# Editing a nanobody against a NIPSNAP domain

A tryptophan, flanked by glutamates and small aliphatic side chains, stands on a helix of our target, a bacterial NIPSNAP domain-containing protein. The binder is a nanobody. All structures and outcomes here come from computation, and none has been measured.

Target: MIIERLTFHVKYGQGDALLGVIREFSKKFASELTGSNNGFRVCTDQTGPMFTVTWDTEFPNLKTWADFEEKSQSVFAREDWQAWFAKMQPLVERGERQLLSVVDM

Starting nanobody: QVQLQESGGGLVQAGGSLRLSCAASGSIFSNTITGWYRQAPGKQRELVAVIVSKRTYYADSVKGRFTISRDNAKNTVYLQMDSLRPEDTAVYYCNAHDDDDVFKRYWGQGTQVTVSS

This is the structural model for those sequences.
Amino acid sequence: MIIERLTFHVKYGQGDALLGVIREFSKKFASELTGSNNGFRVCTDQTGPMFTVTWDTEFPNLKTWADFEEKSQSVFAREDWQAWFAKMQPLVERGERQLLSVVDM
Amino acid sequence: QVQLQESGGGLVQAGGSLRLSCAASGSIFSNTITGWYRQAPGKQRELVAVIVSKRTYYADSVKGRFTISRDNAKNTVYLQMDSLRPEDTAVYYCNAHDDDDVFKRYWGQGTQVTVSS
Repeated sequence: MIIERLTFHVKYGQGDALLGVIREFSKKFASELTGSNNGFRVCTDQTGPMFTVTWDTEFPNLKTWADFEEKSQSVFAREDWQAWFAKMQPLVERGERQLLSVVDM
Repeated sequence: QVQLQESGGGLVQAGGSLRLSCAASGSIFSNTITGWYRQAPGKQRELVAVIVSKRTYYADSVKGRFTISRDNAKNTVYLQMDSLRPEDTAVYYCNAHDDDDVFKRYWGQGTQVTVSS
């Protein structure tokens, strides 16, 4: 199990706006990119640094993640995705990416 | 502000070898997702290999023949291509993810690999 974790450091006061933009992504692109079997989870920080949004996507293995990356190249070139990204980009100061392996305990 | 420069392409006979290099301007590659893609005439660009930290993944068509590696001191990613086939003829592009903008990707201009029979 692989988790791709995106952590967004959101501009002050823009947390709700970013969540709205991510919900729009979920309606427009998520099924096309992830299919029915990829899980994702969006969280906000309750006690740590304010205005932090975590977006996790689950993949069964690294091959499935690489297939997702390959498929996403054509989507990211499209005008509808670029229009969505233009709404998202100004809300965020920076993002971080982690690729995590889930350890069986 | 990251620029990627591929080198090492050329003409080679089937069964031969080439090593591609992708040098980056700026401080990139140590933990960045970096990969090689290729585009043959009339086809869509396809993933060839990817390196994430020390883990590697290869397309089935190149497994066992191609090796991706990274030299963090030189800020360079390599693709060693052995046992080349005419089907490997394509423009090869390197790609890197941005450190801060998680959807932003950098692409090189590409290097031509031609494998003659």

Numbering runs sequentially along each chain and follows no antibody scheme. Each step edits the incumbent, the best design so far, and is compared with it. Edited residues are always the binder's. The first incumbent is the starting nanobody, which the modelling cannot place reliably on the target.

1. Tyr57 to Phe, in CDR2. This form of the binder is predicted to grip the target about as tightly. Without its hydroxyl, the ring lies against the target's Leu62 and Leu99, a reasonable nonpolar match, but there is no trustworthy earlier pose to compare it with. The incumbent stays.

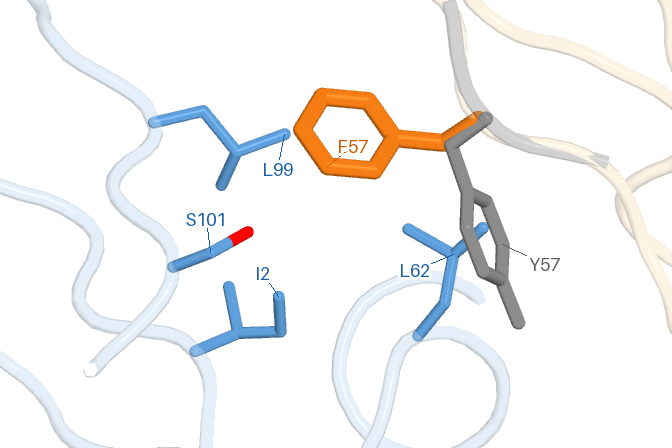
Tyr57 to Phe near target Leu62 and Leu99, with the old binder laid onto the new pose, the old side chain gray, the new one orange and target residues blue. Only one of the repeated predictions is pictured each time, with dashes for its possible hydrogen bonds; only those that persist from model to model count as bonds in the text.

2. Tyr57 to Gln and, in CDR3, Asp100 to Phe. The predicted effect on binding is neutral. Gln57 rests on target Leu62, and Phe100 forms a main-chain hydrogen bond with target Gly95, which needs no aromatic ring. Neither edit is kept.

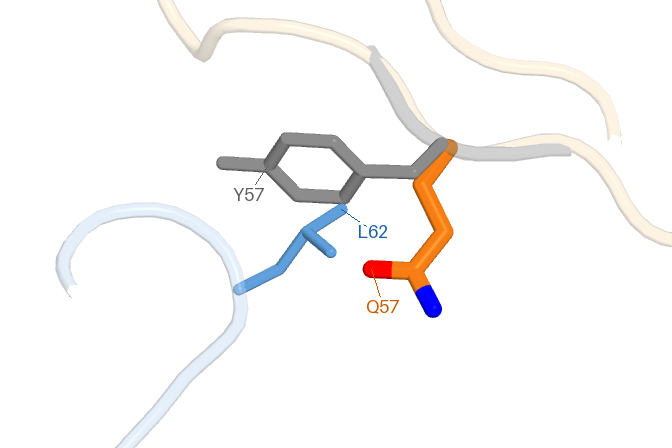
Tyr57 to Gln beside target Leu62, with the old binder laid onto the new pose.

3. Ile28 to Thr, in CDR1. With this edit, binding is likely to be comparable. The smaller, more polar threonine finds no lasting partner on the target, and the incumbent is unchanged.

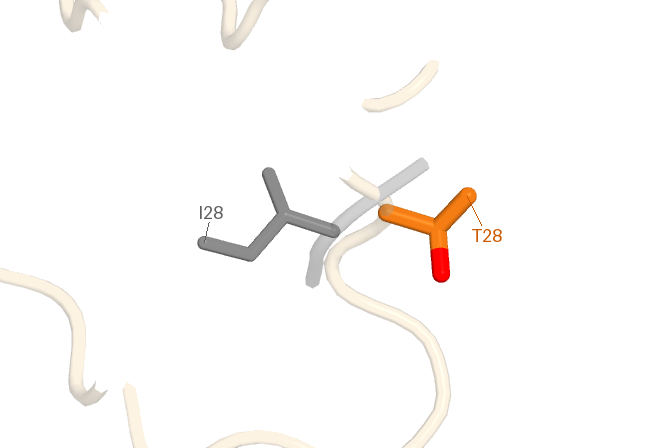
Ile28 to Thr, with no target residue close enough to draw.

4. Asn31 to Ile, in CDR1, and Asp100 to Gly. This form is expected to hold the target about as well. Ile31 makes no consistent contact, and Gly100 only grazes target Gly95. Removing the acid adds little interface, and we keep the starting sequence.

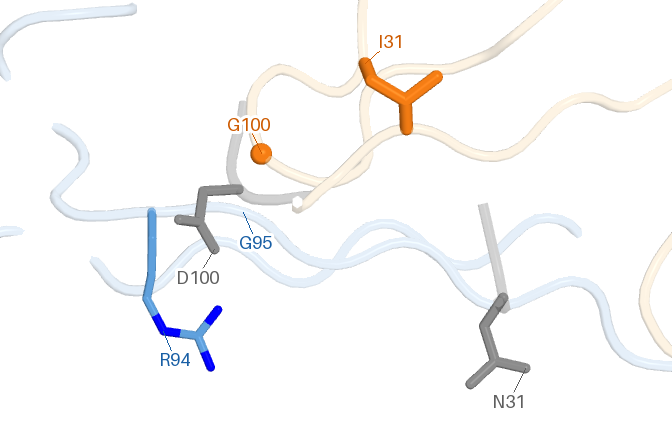
Asp100 to Gly and Asn31 to Ile, with target Arg94 and Gly95.

5. Tyr57 to Trp, His97 to Leu and Asp100 to His. The computed effect on binding is positive. Trp57 lies against target Lys63, while His100 just brushes Gly95. Leu97, in CDR3, settles against the target's Trp65 and Arg97. Leucine suits an indole ring and the aliphatic stretch of an arginine, though this step cannot separate the edits. All three go into the new incumbent.

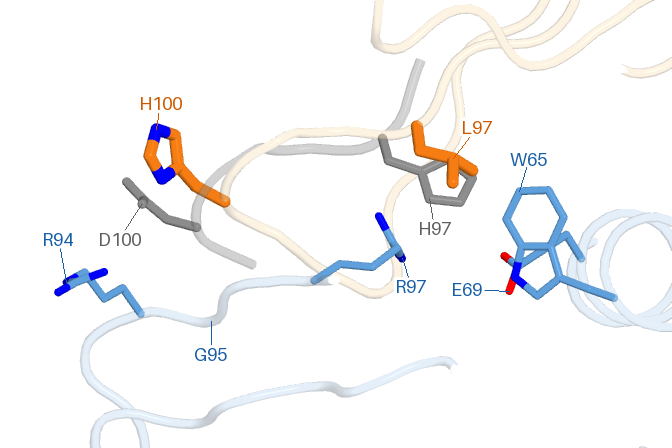
His97 to Leu and Asp100 to His, with target Trp65, Glu69, Gly95 and Arg97.

6. Arg55 to Asp and Trp57 to His, both in CDR2. If these are made, binding is likely to be better. Arg55 gives up a hydrogen bond to target Ser101, and the aspartate only skims Leu62. The smaller ring at 57 keeps target Lys63 and adds Leu62. Elsewhere, the binder's Val50 reaches Trp65, its Leu47 backbone hydrogen-bonds to Glu70 and its His100 bonds to the Gly95 backbone, although its Arg105 leaves Gln73. Such scattered changes suggest that the whole nanobody seats differently. Both edits are carried forward.

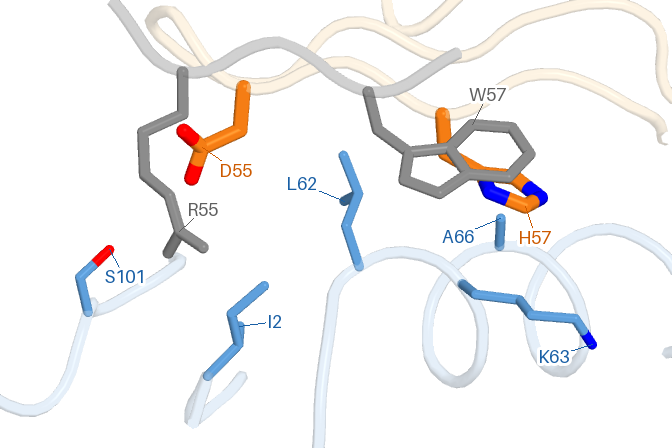
Trp57 to His and Arg55 to Asp, with target Leu62, Lys63, Ala66 and Ser101.

7. Thr34 to Trp, in CDR1, and Leu97 to Ser. This form is predicted to grip less tightly. Both old side chains touch target Trp65, and neither replacement does. Ser97 hydrogen-bonds to target Arg97, but the binder's Asp98 and His100 lose their bonds to the strand carrying Arg97 and Gly95. One new polar contact seems poor compensation for uncovering the indole. The incumbent stands.

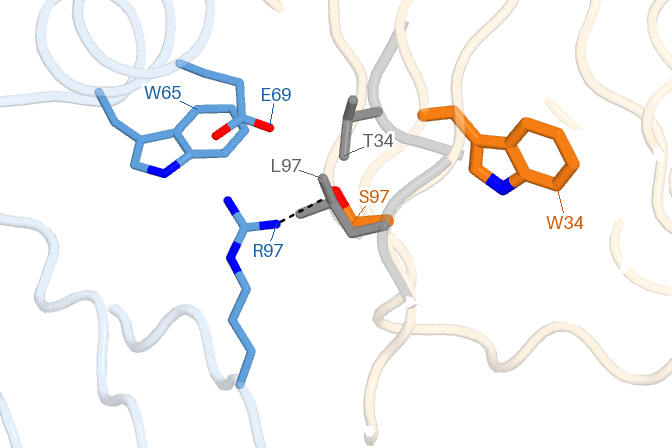
Leu97 to Ser and Thr34 to Trp, with target Trp65, Glu69 and Arg97.

8. Asn31 to Ile and, in CDR2, Ser53 to Gly. The modelled effect on binding is favorable. Neither position has a stable contact before or after, so the interface offers no explanation. Glycine might let CDR2 turn more easily, but that is conjecture. The pair joins the incumbent.

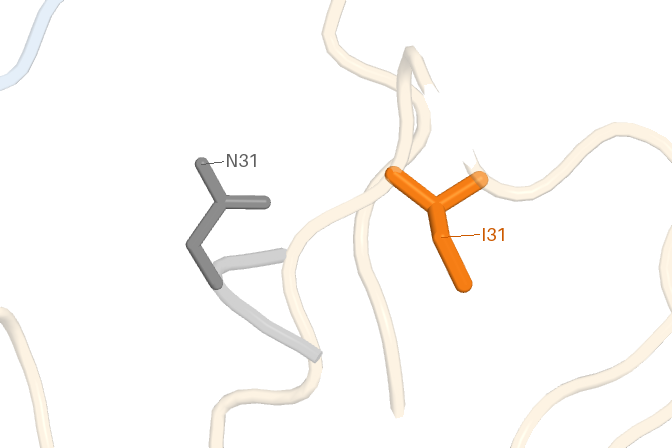
Asn31 to Ile, with the old binder laid onto the new pose and no target residue near enough to draw.

9. Thr56 to Ile, in CDR2. With this edit, binding is likely to be poorer. Either side chain only grazes target Leu62, so the extra hydrocarbon finds little to cover. The binder's framework actually gains polar contacts, Tyr37 with the Ala66 backbone and Arg45 with Glu70 and Gln73, which leaves the decline unexplained. Thr56 stays.

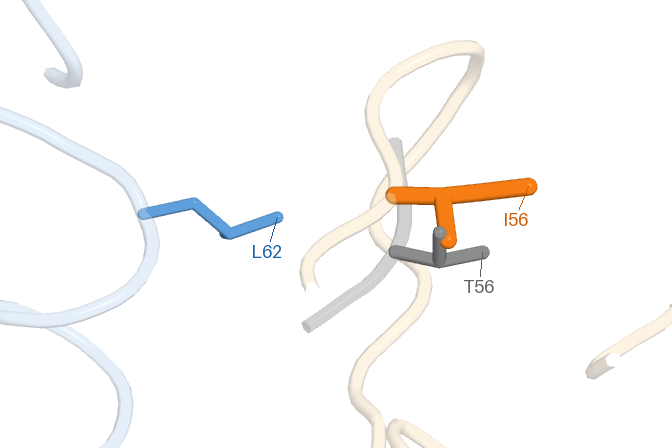
Thr56 to Ile beside target Leu62.

10. Val52 to Ala in CDR2, with Asp99 to Ser and Arg105 to Leu in CDR3. This form is predicted to grip far less tightly. Val52 spans the target's Leu62, Trp65 and Leu99, whereas alanine reaches only Leu62. Leu105 leans on target Glu69 and Gln73 but cannot replace the arginine's salt bridge to Glu69. Ser99 preserves the main-chain bond to target Arg97, so I suspect the other two edits more, without being able to choose between them. None is kept.

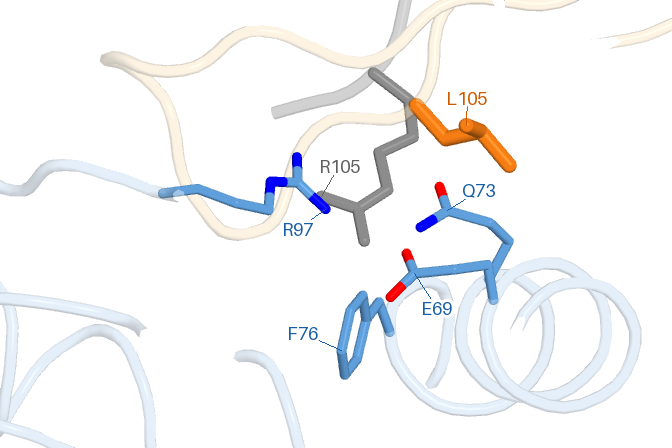
Arg105 to Leu, with target Glu69, Gln73, Phe76 and Arg97.

11. Val50 to Ile, in CDR2. The predicted effect on binding is positive. The longer side chain stays on target Trp65 and lets go of Leu62. Around it, the binder's Ile33 now meets Trp65 and Leu99 and its Tyr37 meets Gln73, while its Thr34 leaves Trp65 and its Val102 leaves Gly95. One added carbon appears to rearrange the nonpolar fit around the tryptophan. This becomes the incumbent.

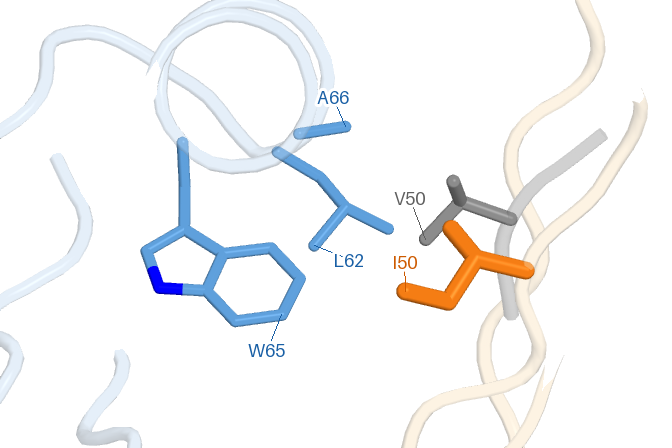
Val50 to Ile, with target Leu62, Trp65 and Ala66.

12. Leu97 to Arg and Arg105 to Gly. If these are made, binding is likely to be much poorer. Leu97 fits against the target's Trp65, Glu69 and Arg97. The new arginine retains only target Arg97, bringing two positive charges together. Gly105 forfeits the Glu69 salt bridge, and the binder's Ile33 and Tyr37 lose the contacts gained in step 11. Either edit could do the harm, and both are dropped.

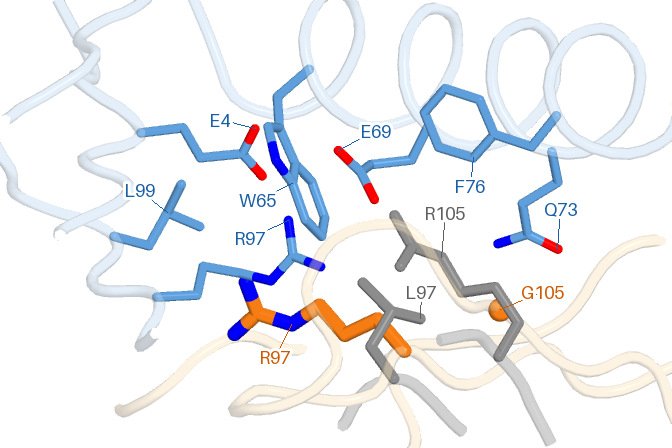
Leu97 to Arg and Arg105 to Gly, with target Trp65, Glu69, Gln73 and Arg97.

13. Asp55 to His and Leu97 to Arg. This form is expected to hold the target far more weakly. Position 55 remains marginal, brushing target Leu62 and now Ser101. The arginine this time forms salt bridges with target Glu4 and Glu69, yet it again loses Trp65 and crowds target Arg97. Ion pairs apparently do not make up for the leucine's fit. The incumbent stays.

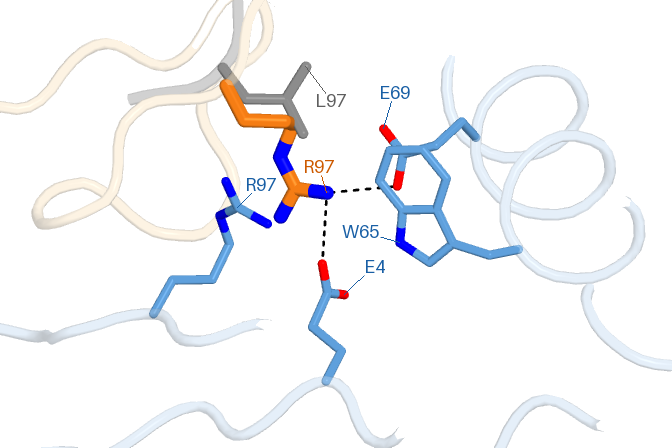
Leu97 to Arg, with target Glu4, Trp65, Glu69 and Arg97.

14. Leu97 to Asn. The computed effect on binding is strongly negative. Asparagine hydrogen-bonds to target Glu69 and still touches target Arg97, but it abandons Trp65, as does the binder's Ile33. This lone edit is informative because asparagine is uncharged and close to leucine in size, which points to nonpolar character as what the position needs. Leu97 is retained.

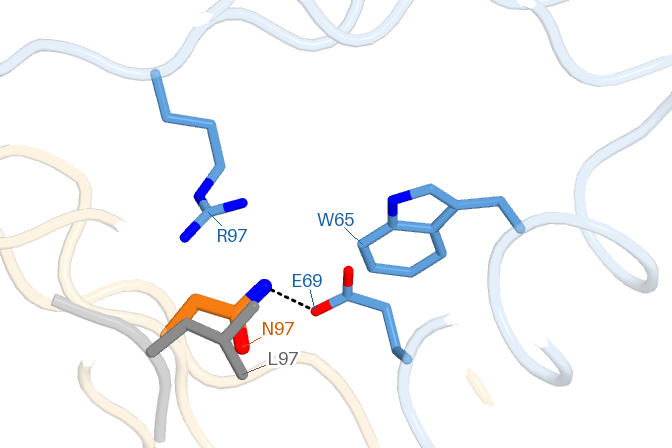
Leu97 to Asn, with target Trp65, Glu69 and Arg97.

15. Ile33 to Leu, in CDR1, and His100 to Asn. With these edits, binding is likely to be poorer. Moving the branch point at 33 costs the contacts with target Trp65 and Leu99. Asn100 still bonds to the Gly95 backbone, now through its own main chain. The binder's Asp99 gains a salt bridge to target Arg97, but its Tyr37, Leu47 and His57 each lose some packing along the helix. Neither edit is kept.

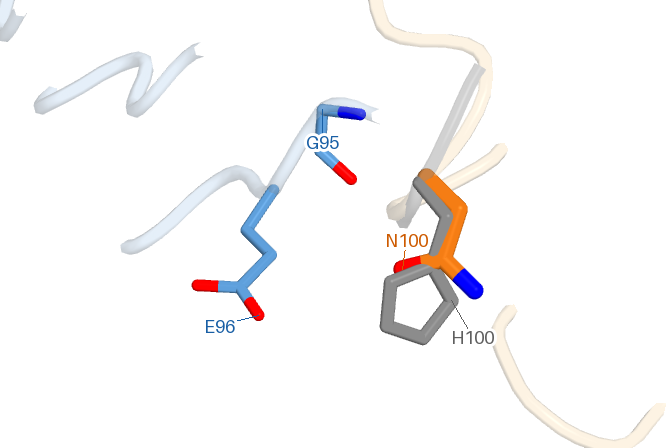
His100 to Asn, with target Gly95 and Glu96.

16. Ile33 to Leu, Val52 to Ile and His100 to Asn. This form is predicted to grip less tightly. Ile52 covers the same target residues as valine, Leu62, Trp65 and Leu99, but does not rescue the other two edits. Leu33 is again disengaged, and the binder's Leu97 slips off Glu69. The incumbent stands.

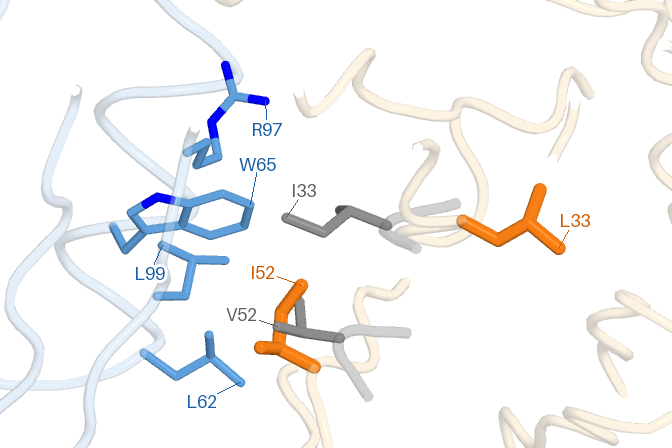
Val52 to Ile and Ile33 to Leu, with target Leu62, Trp65, Arg97 and Leu99.

17. Phe103 to Val, in CDR3. The modelled effect on binding is strongly negative. The phenyl ring sits in a pocket formed by the target's Phe8, Phe76, Trp81, Trp84, Phe85 and Met88. Valine no longer reaches Phe8, Trp84 or Met88. It is nonpolar too, so the likely fault is that it is too small and lacks a ring to fill this aromatic hollow. Phe103 stays.

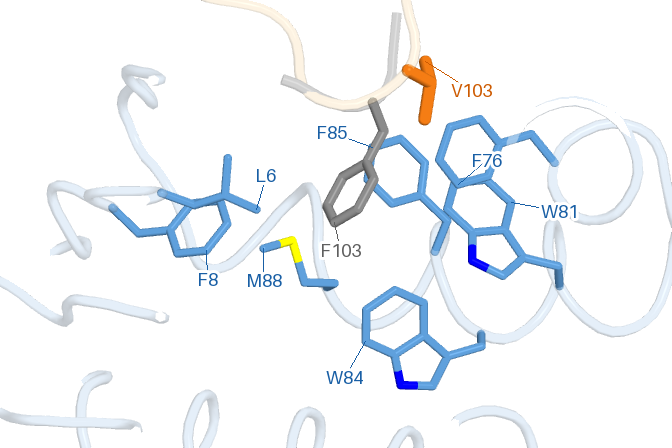
Phe103 to Val among target Phe8, Phe76, Trp81, Trp84, Phe85 and Met88.

18. Leu97 to Lys and Arg105 to Leu. If these are made, binding is likely to be much poorer. Lysine keeps the leucine's partners, Trp65 included, and forms a salt bridge with target Glu69 as position 105 loses its own. It also puts a positive charge beside target Arg97. Touching the tryptophan is therefore not sufficient here, although Leu105, left resting on Gln73, may share the blame. Both edits are discarded.

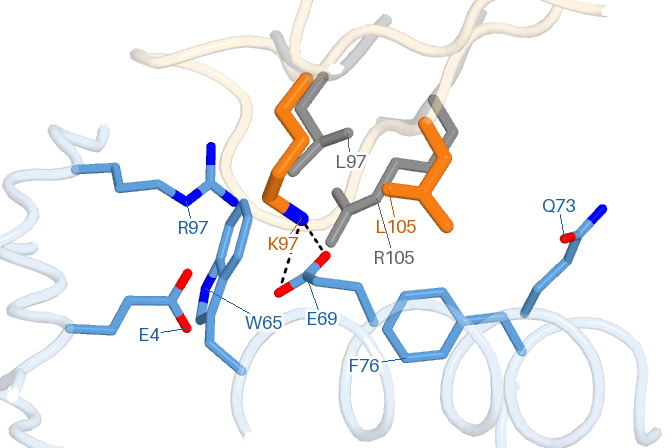
Leu97 to Lys and Arg105 to Leu, with target Trp65, Glu69, Gln73 and Arg97.

19. Ile33 to Val and, in CDR3, Asp101 to Tyr. This form is predicted to grip far less tightly. The shortened side chain at 33 loses target Trp65 and Leu99, and the binder's Leu47 and Tyr37 give up contacts with Ala66, Glu70 and Gln73. Position 101 has no steady partner either way, though tyrosine could disturb the loop indirectly. The incumbent is unchanged.

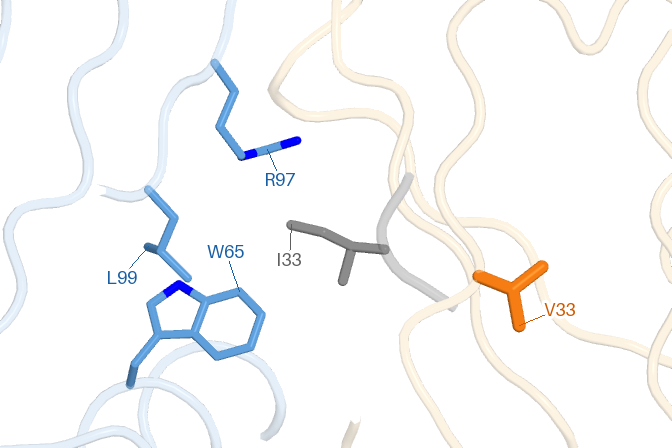
Ile33 to Val, with target Trp65, Arg97 and Leu99.

The best design is the incumbent from step 11, carrying Asn31 to Ile, Val50 to Ile, Ser53 to Gly, Arg55 to Asp, Tyr57 to His, His97 to Leu and Asp100 to His. It is predicted to bind far better than the start, and its interface is modelled with confidence.

Final nanobody: QVQLQESGGGLVQAGGSLRLSCAASGSIFSITITGWYRQAPGKQRELVAIIVGKDTHYADSVKGRFTISRDNAKNTVYLQMDSLRPEDTAVYYCNALDDHDVFKRYWGQGTQVTVSS

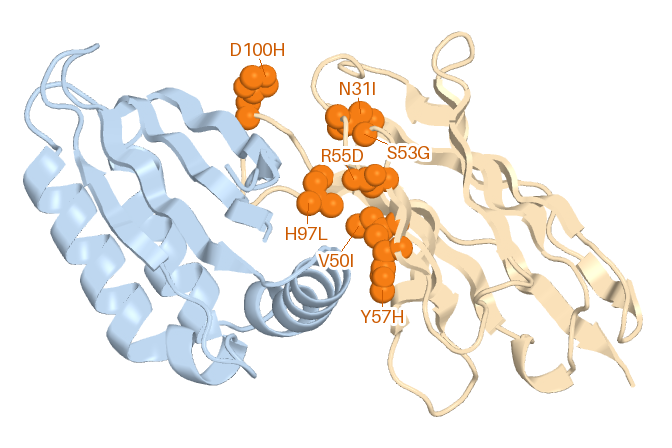
The whole final complex, with the target pale blue, the binder pale orange and side chains that differ from the start as orange spheres.

The predictions favor a binder that surrounds target Trp65 with branched aliphatic side chains, here Ile33, Ile50, Val52 and Leu97, and fills the aromatic pocket with a ring such as Phe103. Along the target's strand, binder residues 98 to 100 and Val102 hydrogen-bond to Gly95 or Arg97, largely through their main chain. Along the helix, the binder's His57 covers Leu62, Lys63 and Ala66, its framework Tyr37, Leu47 and Trp107 line the stretch from Ala66 to Gln73, and its Arg105 pairs with Glu69.

Above all, the predictions argue against a polar or charged residue at binder position 97, even one that gains hydrogen bonds or salt bridges, and against shrinking Phe103. Isoleucine at 56 also does worse. Replacing Ile33, shortening Val52 and removing Arg105 look unwise too, though each is seen only alongside other edits.